# Designing a minibinder against a Gloeocapsopsis metal-chelating domain protein

The starting design was a helical minibinder of 73 residues, directed against a zinc/iron-chelating domain-containing protein from Gloeocapsopsis.

Target sequence: MATWHCVKQCGACCNLDPADRPDIEDYLSPAELELYFSMVGENGWCINYDRVTRECRIYPDRPRFCRVEPAIFQEMYSIFPEELNDFAIECCQQQISGVYGDRSLEMLRFEQATKD

Starting binder sequence: DIREELKQVPGFNPFMLYMFIQMIGILNDKNATRRQRRRARRMRRVARRALRRMLARTSSSALRELYRRLFGD

Co-folded model of the target and the binder:
């Protein structure tokens, strides 16, 4: 069974293109929504994403909507702890596929890292 | 279609709707790879649990229709 964890240097979650997140105003608070749009840079890439290192420059201090945590997912998405692992894996895989492609090196790394 | 009605259901998140639509598209795609179908089935399991939980607490014809479309009648 696959076990979710954040794969370093993936970068997929740092593509914040609003076109891929319709109705985001319905699941972020007004303050979070303002923060989200302030973070959206060129071609949807977060202004905090370092494209050379492929890391988030603020990783330890990421906003709530960038974190995979049980309480956050239950509050934001109504996903309970027993579904969190599968939901997070699929969310990441869909994001990786959209940003890099279904057969990308990033997808292979993610699948390898989450396989147990 | 039922998208706008589902947005009005308490506890139903629009991001969940987006994810369910992607899953339906993959499951109906004749050209989907075996990997893509396996991923869609994983999300289908998540959707079943979440929707059953919502239906136990809220009466909504749109939510029941979504459940029927995802899991058969």
């Amino acid at each position: 069974m696959a076990t979710w964890h954040c794969v370093k240097q993936c970068g997929a979650c740092c593509n914040l293109d609003p076109a891929d997140r319709p109705d985001i105003e319905d699941y972020l608070s007004p303050a979070e929504l303002e923060l989200y749009f302030s973070m959206v840079g060129e071609n949807g890439w977060c202004i905090n994403y370092d494209r050379v290192t492929r890391e988030c420059r603020i990783y330890p201090d990421r906003p709530r909507f960038c974190r995979v945590e049980p309480a956050i997912f239950q509050e934001m998405y109504s996903i309970f702890p027993e579904e969190l692992n599968d939901f997070a894996i699929e969310c990441c895989q869909q994001q990786i596929s959209g940003v890099y492609g279904d057969r990308s090196l990033e997808m292979l790394r993610f699948e390898q890292a989450t396989k147990d | 279609d039922i998208r706008e009605e589902l947005k009005q259901v308490p506890g139903f998140n629009p991001f969940m709707l987006y994810m369910f639509i992607q899953m339906i598209g993959i499951l109906n795609d004749k050209n989907a790879t075996r990997r893509q179908r396996r991923r869609a089935r994983r999300m289908r399991r998540v959707a079943r649990r979440a929707l059953r939980r919502m239906l136990a607490r809220t009466s909504s014809s749109a939510l029941r229709e979504l459940y029927r479309r995802l899991f058969g009648d």

All structures and binding changes described here were computed, and none was measured in the laboratory.

The binder lay mainly on its second and third helices. Its Phe15 rested against target Tyr27, Tyr77, Phe87 and Cys91, while its Met19, Met43 and Val46 lined the target helix bearing Phe87 and Glu90. Arginines along the third helix formed salt bridges with target Glu83, Asp86, Glu90, Asp102 and Glu111. All substitutions below were made in the binder, each variant being built on the best design so far.

1. The Tyr18Lys variant looked, in prediction, like a better binder than the starting design. Tyr18, in the second helix, had leaned on target Pro22, whereas the lysine found no lasting partner. Elsewhere, binder Lys7 gained a salt bridge to target Asp26, and binder Gln22 a hydrogen bond to target Gln94. A positive charge may suit this acidic neighborhood even without pairing directly. Lys18 was carried forward.

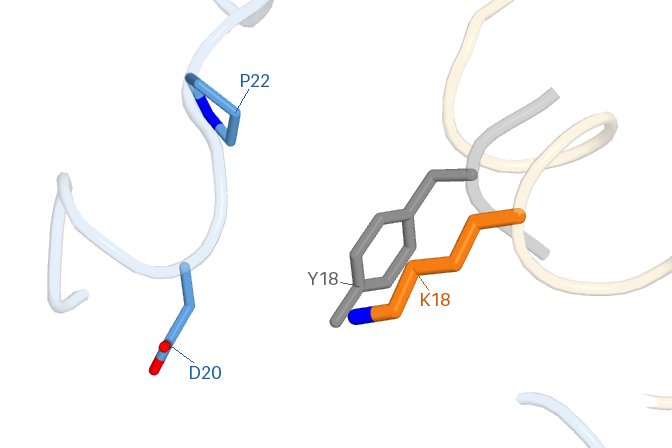
Tyr18Lys near target Asp20 and Pro22, with the old side chain gray, the new one orange and target residues blue. These views use one predicted model apiece and draw its polar contacts as dashes; the discussion ignores those that don't recur across predictions.

2. With Ala50Ile, the modelled binder appeared to hold the target less tightly. This third-helix alanine had only grazed target Ser78 and Ile79. Isoleucine reached target Glu83 and Phe87, but binder Asn13 and Met16 lost their contacts with target Met76 and Tyr77. The added bulk may have shifted the binder in this setting, and the substitution was set aside.

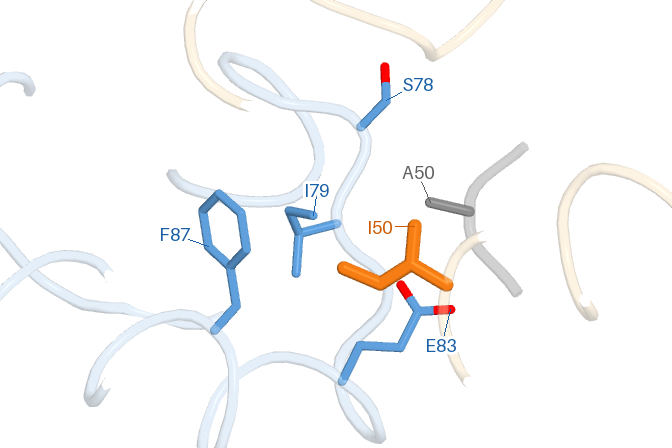
Ala50Ile with target Ser78, Ile79, Glu83 and Phe87.

3. Phe12Trp + Asn13Asp + Arg39Phe + Met54Asn greatly hurt predicted binding, leaving no reliable placement on the target. Binder Asn13 had touched target Tyr27, Met76 and Tyr77, and binder Arg39 had paired with target Glu90 and Asp102; the other two positions had contributed little contact. Removing a positive charge and adding a negative one plausibly suited the acidic target poorly, though no single substitution could be blamed. All were discarded.

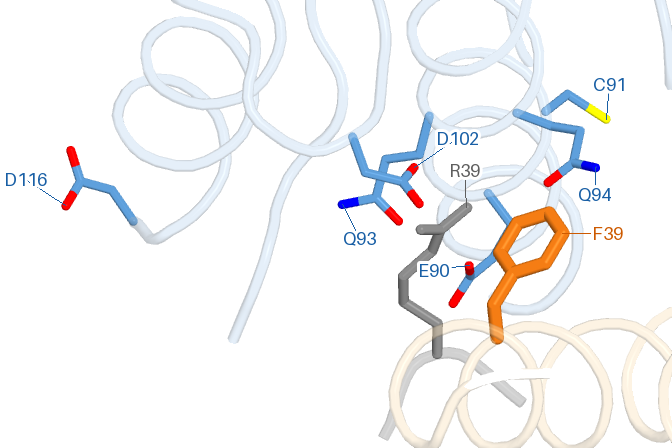
Arg39Phe with target Glu90, Cys91, Gln93, Gln94, Asp102 and Asp116.

4. The Phe12Trp variant was predicted to engage the target less strongly than the best design so far. Neither ring at this loop position made a persistent target contact, so the contacts did not explain the decline. Phe12 stayed.

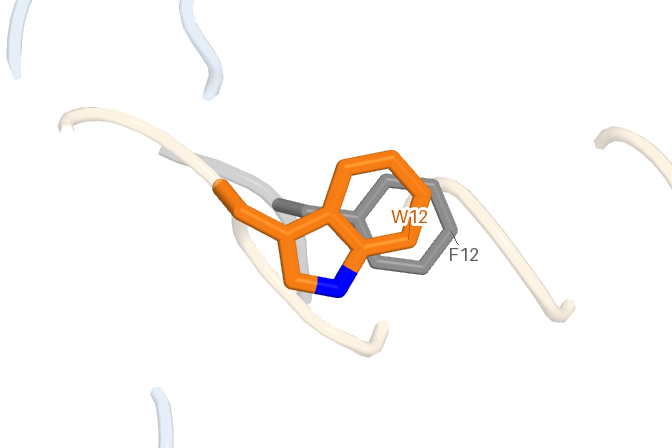
Phe12Trp, with no target residue near enough to be drawn.

5. As a result of Met43Lys, predicted affinity fell sharply, and the binder could no longer be placed with confidence. Met43, in the third helix, had lain against target Phe87 and Glu90. Despite the nearby glutamate, the site apparently needed a nonpolar side chain, probably because burying a charge against an aromatic ring costs it its water. Methionine was retained.

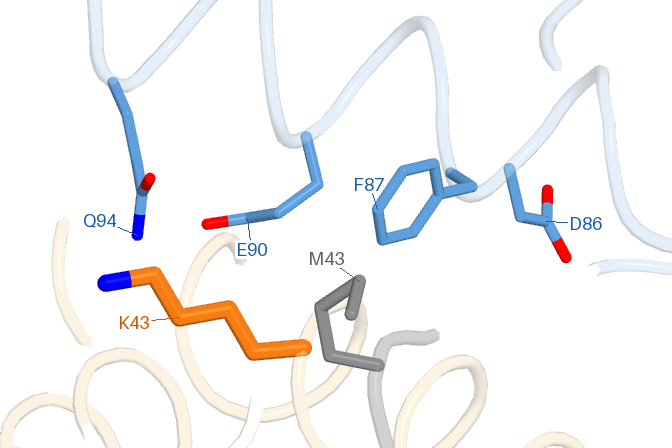
Met43Lys with target Asp86, Phe87, Glu90 and Gln94.

6. The Phe15Asn + Arg39Tyr + Met43Lys + Arg45Asp variant looked like a far worse binder in the model, with no dependable pose. It removed the ring that had touched target Phe87 and Cys91, and arginines that had paired with target Asp86, Glu90 and Asp102. Since Met43Lys alone had been so damaging, little could be learned about the other three. None was kept.

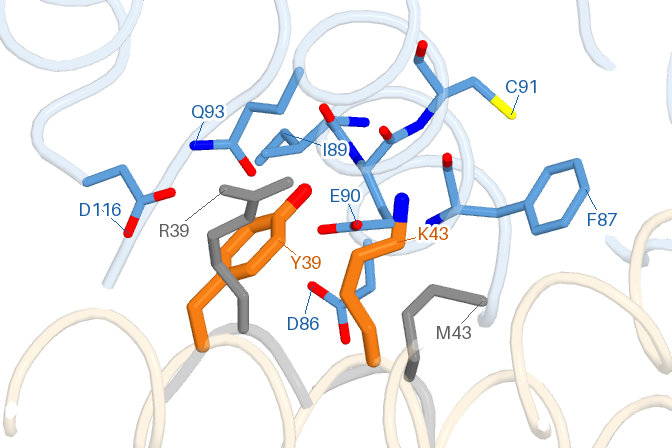
Arg39Tyr and Met43Lys, laid onto the earlier design's pose, with target Asp86, Phe87, Ile89, Glu90, Cys91, Gln93 and Asp116.

7. With Asn13Ser + Lys18Arg + Gln22Arg, the computed grip on the target appeared looser. Ser13 replaced the asparagine's several contacts with a hydrogen bond to the backbone of target Tyr77. Arg18 paired with target Asp23, while Arg22 touched target Gln94 without the glutamine's hydrogen bond. The bridge from binder Lys7 to target Asp26 also vanished. The losses may have outweighed the gains, and the set was dropped.

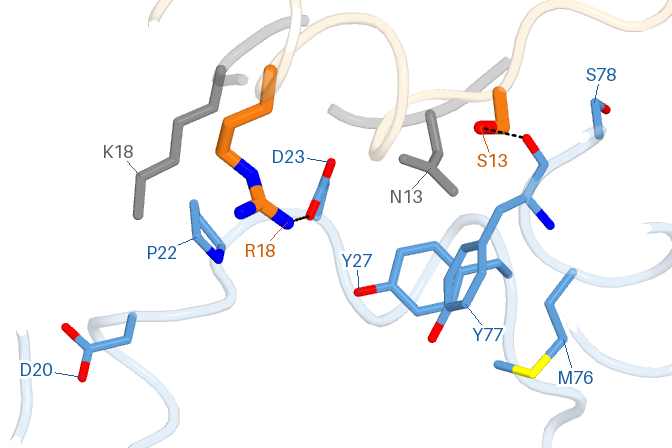
Asn13Ser and Lys18Arg with target Asp20, Pro22, Asp23, Tyr27, Met76, Tyr77 and Ser78.

8. Arg35His hurt predicted binding. This third-helix arginine had bridged to target Asp102 and Glu111, whereas histidine, shorter and mostly uncharged, held no stable contact. Reach and positive charge both seemed useful here, and Arg35 remained.

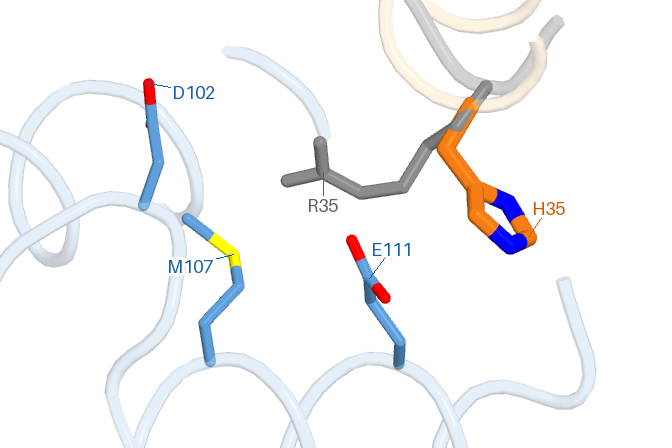
Arg35His with target Asp102, Met107 and Glu111.

9. The Arg38Tyr + Arg42Lys + Arg49Lys + Arg53Leu variant was computed to engage the target far less strongly, and its position became uncertain. These third-helix arginines had together contacted target Ser78, Phe80, Glu83, Asp86, Gln93 and Asp116. Two charges were lost outright, and lysine offers fewer hydrogen bonds than arginine, so the polar network probably weakened. Individual effects were unresolved, and all four arginines stayed.

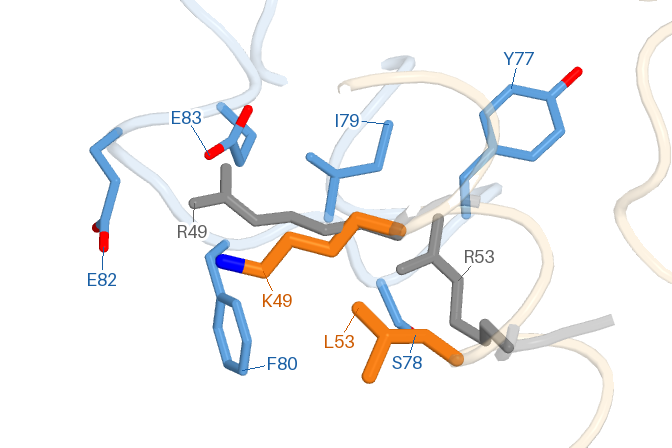
Arg53Leu and Arg49Lys with target Tyr77, Ser78, Ile79, Phe80, Glu82 and Glu83.

10. As a result of Met43Phe + Val46Leu + Ala50Ile, predicted affinity increased. Phe43 kept the methionine's contacts with target Phe87 and Glu90, Leu46 added target Glu83 to Asp86 and Phe87, and Ile50 lightly brushed target Ile79, Glu83 and Phe87. Binder Arg3 and Lys7 gained bridges to target Asp23, although some polar contacts disappeared elsewhere. The larger nonpolar side chains probably fitted better as a group around target Phe87. All three were carried forward, including the isoleucine that had been unfavorable alone.

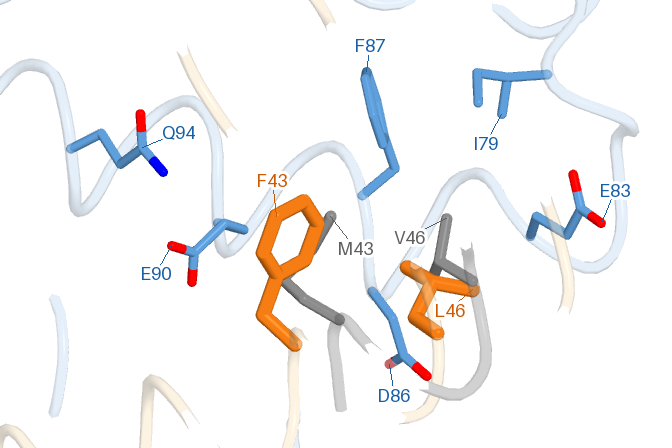
Val46Leu and Met43Phe with target Ile79, Glu83, Asp86, Phe87, Glu90 and Gln94.

11. The Ile2Leu + Asn13Ser + Met19Trp + Thr33Ser variant looked like a better predicted binder than the best design so far. Trp19, in the second helix, kept the methionine's contacts with target Cys91 and Gln94 but gave up Phe87 and Glu90. In the loops, Ser33 formed a hydrogen bond to target Asp102, and Ser13 touched only target Tyr77. Position 2 stayed clear of the target. The broad indole ring or the new hydrogen bond may have helped, but neither was tested alone. All four were adopted.

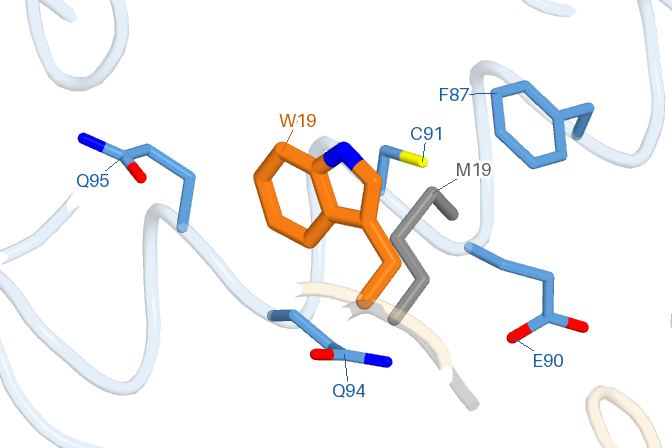
Met19Trp with target Phe87, Glu90, Cys91, Gln94 and Gln95.

12. With Phe43Asp, the binder was predicted to bind far less tightly, and no credible pose emerged. The phenylalanine had covered target Phe87, Glu90 and Gln94. Aspartate removed that surface and presumably brought a negative charge close to target Glu90. Both charges had now fared badly at this position, and Phe43 was retained.

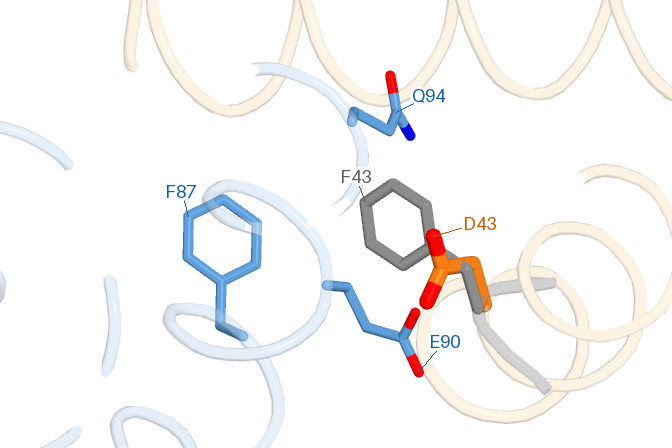
Phe43Asp, laid onto the earlier design's pose, with target Phe87, Glu90 and Gln94.

13. Lys18His + Trp19Gln + Phe43Met severely hurt modelled binding. His18 lacked the hydrogen bond that lysine had by then formed to the backbone of target Asp20. Gln19 touched target Phe87 and Cys91, but both it and Met43 lost contact with target Gln94. Removing two large rings probably thinned the packing, although the change at position 18 could also have contributed. The variant was discarded.

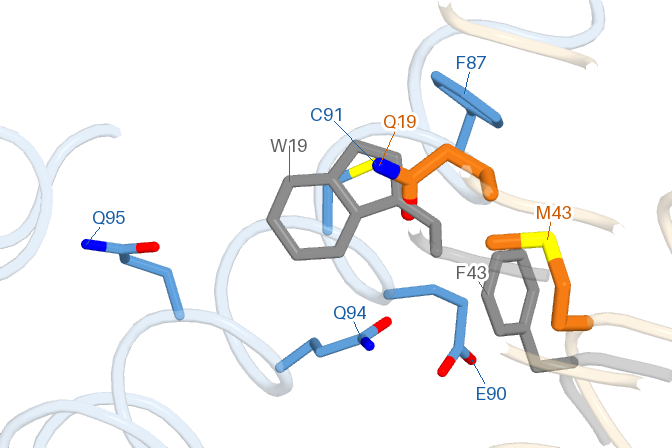
Trp19Gln and Phe43Met with target Phe87, Glu90, Cys91, Gln94 and Gln95.

14. The Phe12Tyr + Gln22Glu + Arg35Lys + Arg39Glu variant engaged the target far less strongly in prediction, without a trustworthy pose. Binder Arg35 and Arg39 had both paired with target Asp102 and Glu111, binder Gln22 had hydrogen-bonded to target Gln94, and binder Phe12 had only skimmed target Ser78. Repulsion of the new glutamates, particularly at position 39, was a plausible but untested cause. Nothing was carried forward.

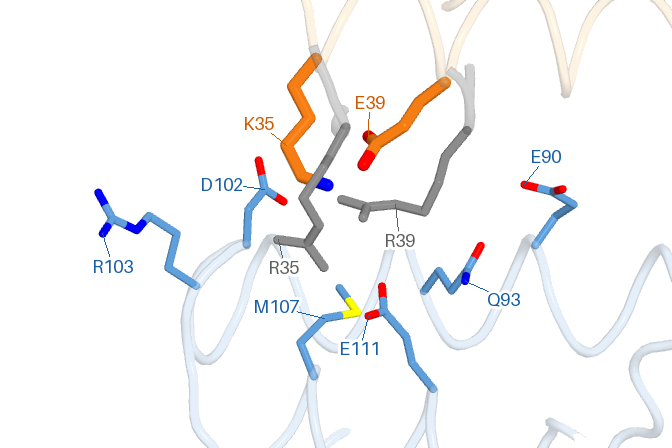
Arg39Glu and Arg35Lys with target Glu90, Gln93, Asp102, Arg103, Met107 and Glu111.

15. As a result of Pro14Arg + Phe15Met + Gln22Met, computed affinity dropped steeply. In the second helix, Arg14 bridged to target Asp26, where proline had rested, but binder Arg3 and Lys7 lost their bridges to target Asp23 and Asp26. Met15 lacked the phenylalanine's packing against target Tyr27 and Phe87, and Met22 lost the hydrogen bond to target Gln94. The new ion pair apparently could not offset these losses, and the set was rejected.

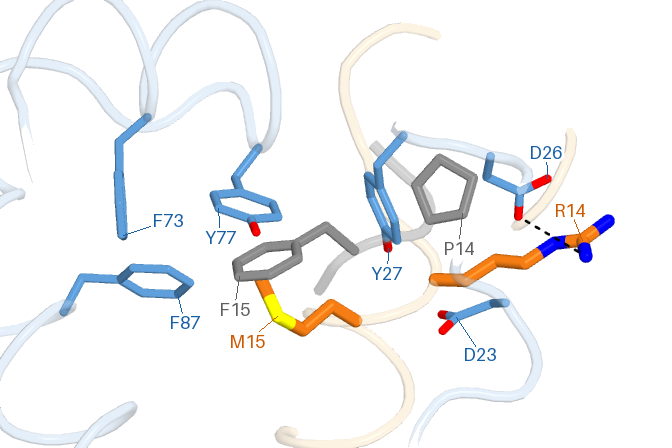
Phe15Met and Pro14Arg with target Asp23, Asp26, Tyr27, Phe73, Tyr77 and Phe87.

16. The Lys18Arg variant looked, in the model, like a better binder than the best design so far. Arginine preserved the hydrogen bond to the backbone of target Asp20, packed against that residue and added a hydrogen bond to target Gln95. Its branched, polar tip seemingly gained enough to offset the nearby positive charge of target Arg21. It was kept, although it had belonged to an unfavorable combination in variant 7.

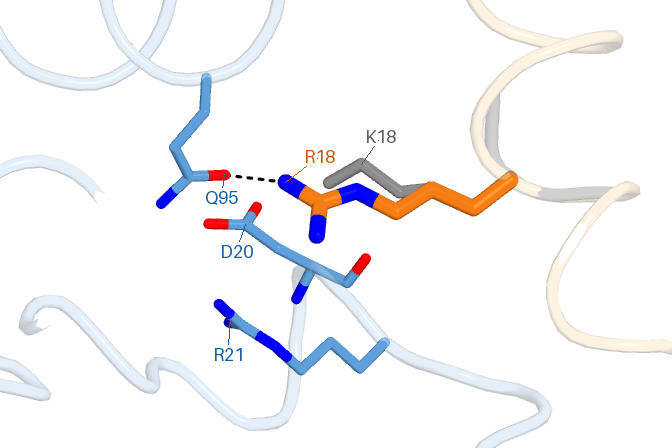
Lys18Arg with target Asp20, Arg21 and Gln95.

This last variant was the best overall, with a confidently modelled interface and predicted binding far better than at the start. It carried Ile2Leu + Asn13Ser + Tyr18Arg + Met19Trp + Thr33Ser + Met43Phe + Val46Leu + Ala50Ile.

Final binder sequence: DLREELKQVPGFSPFMLRWFIQMIGILNDKNASRRQRRRARRFRRLARRILRRMLARTSSSALRELYRRLFGD

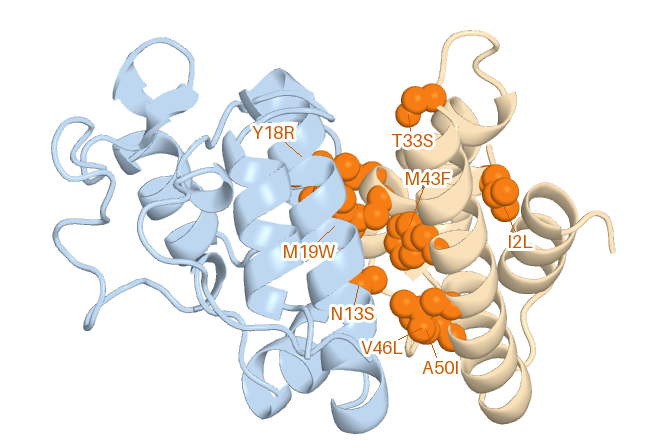
The final complex, with the target pale blue, the binder pale orange and side chains that differ from the start shown as orange spheres.

For this target, the predictions favored a nonpolar center bordered by positive charge. Binder Phe15, Met16, Trp19, Phe43, Leu46 and Ile50 formed that center, around target Tyr27, Tyr77, Ile79, Phe87, Cys91 and Gln94. The clearest requirement was an uncharged, hydrophobic side chain at position 43; support for the others came from combined substitutions or contacts alone. At the border, arginine was preferred at binder position 18, reaching target Asp20 and Gln95, and at position 35, facing target Glu111. Binder Arg3, Lys7, Arg39, Arg42, Arg49 and Arg53 met further acidic groups. The predictions argued against either charge at position 43, tryptophan at position 12 and enlarging position 50 on its own, and against combinations that stripped the central rings, removed third-helix arginines or added acidic side chains facing the target.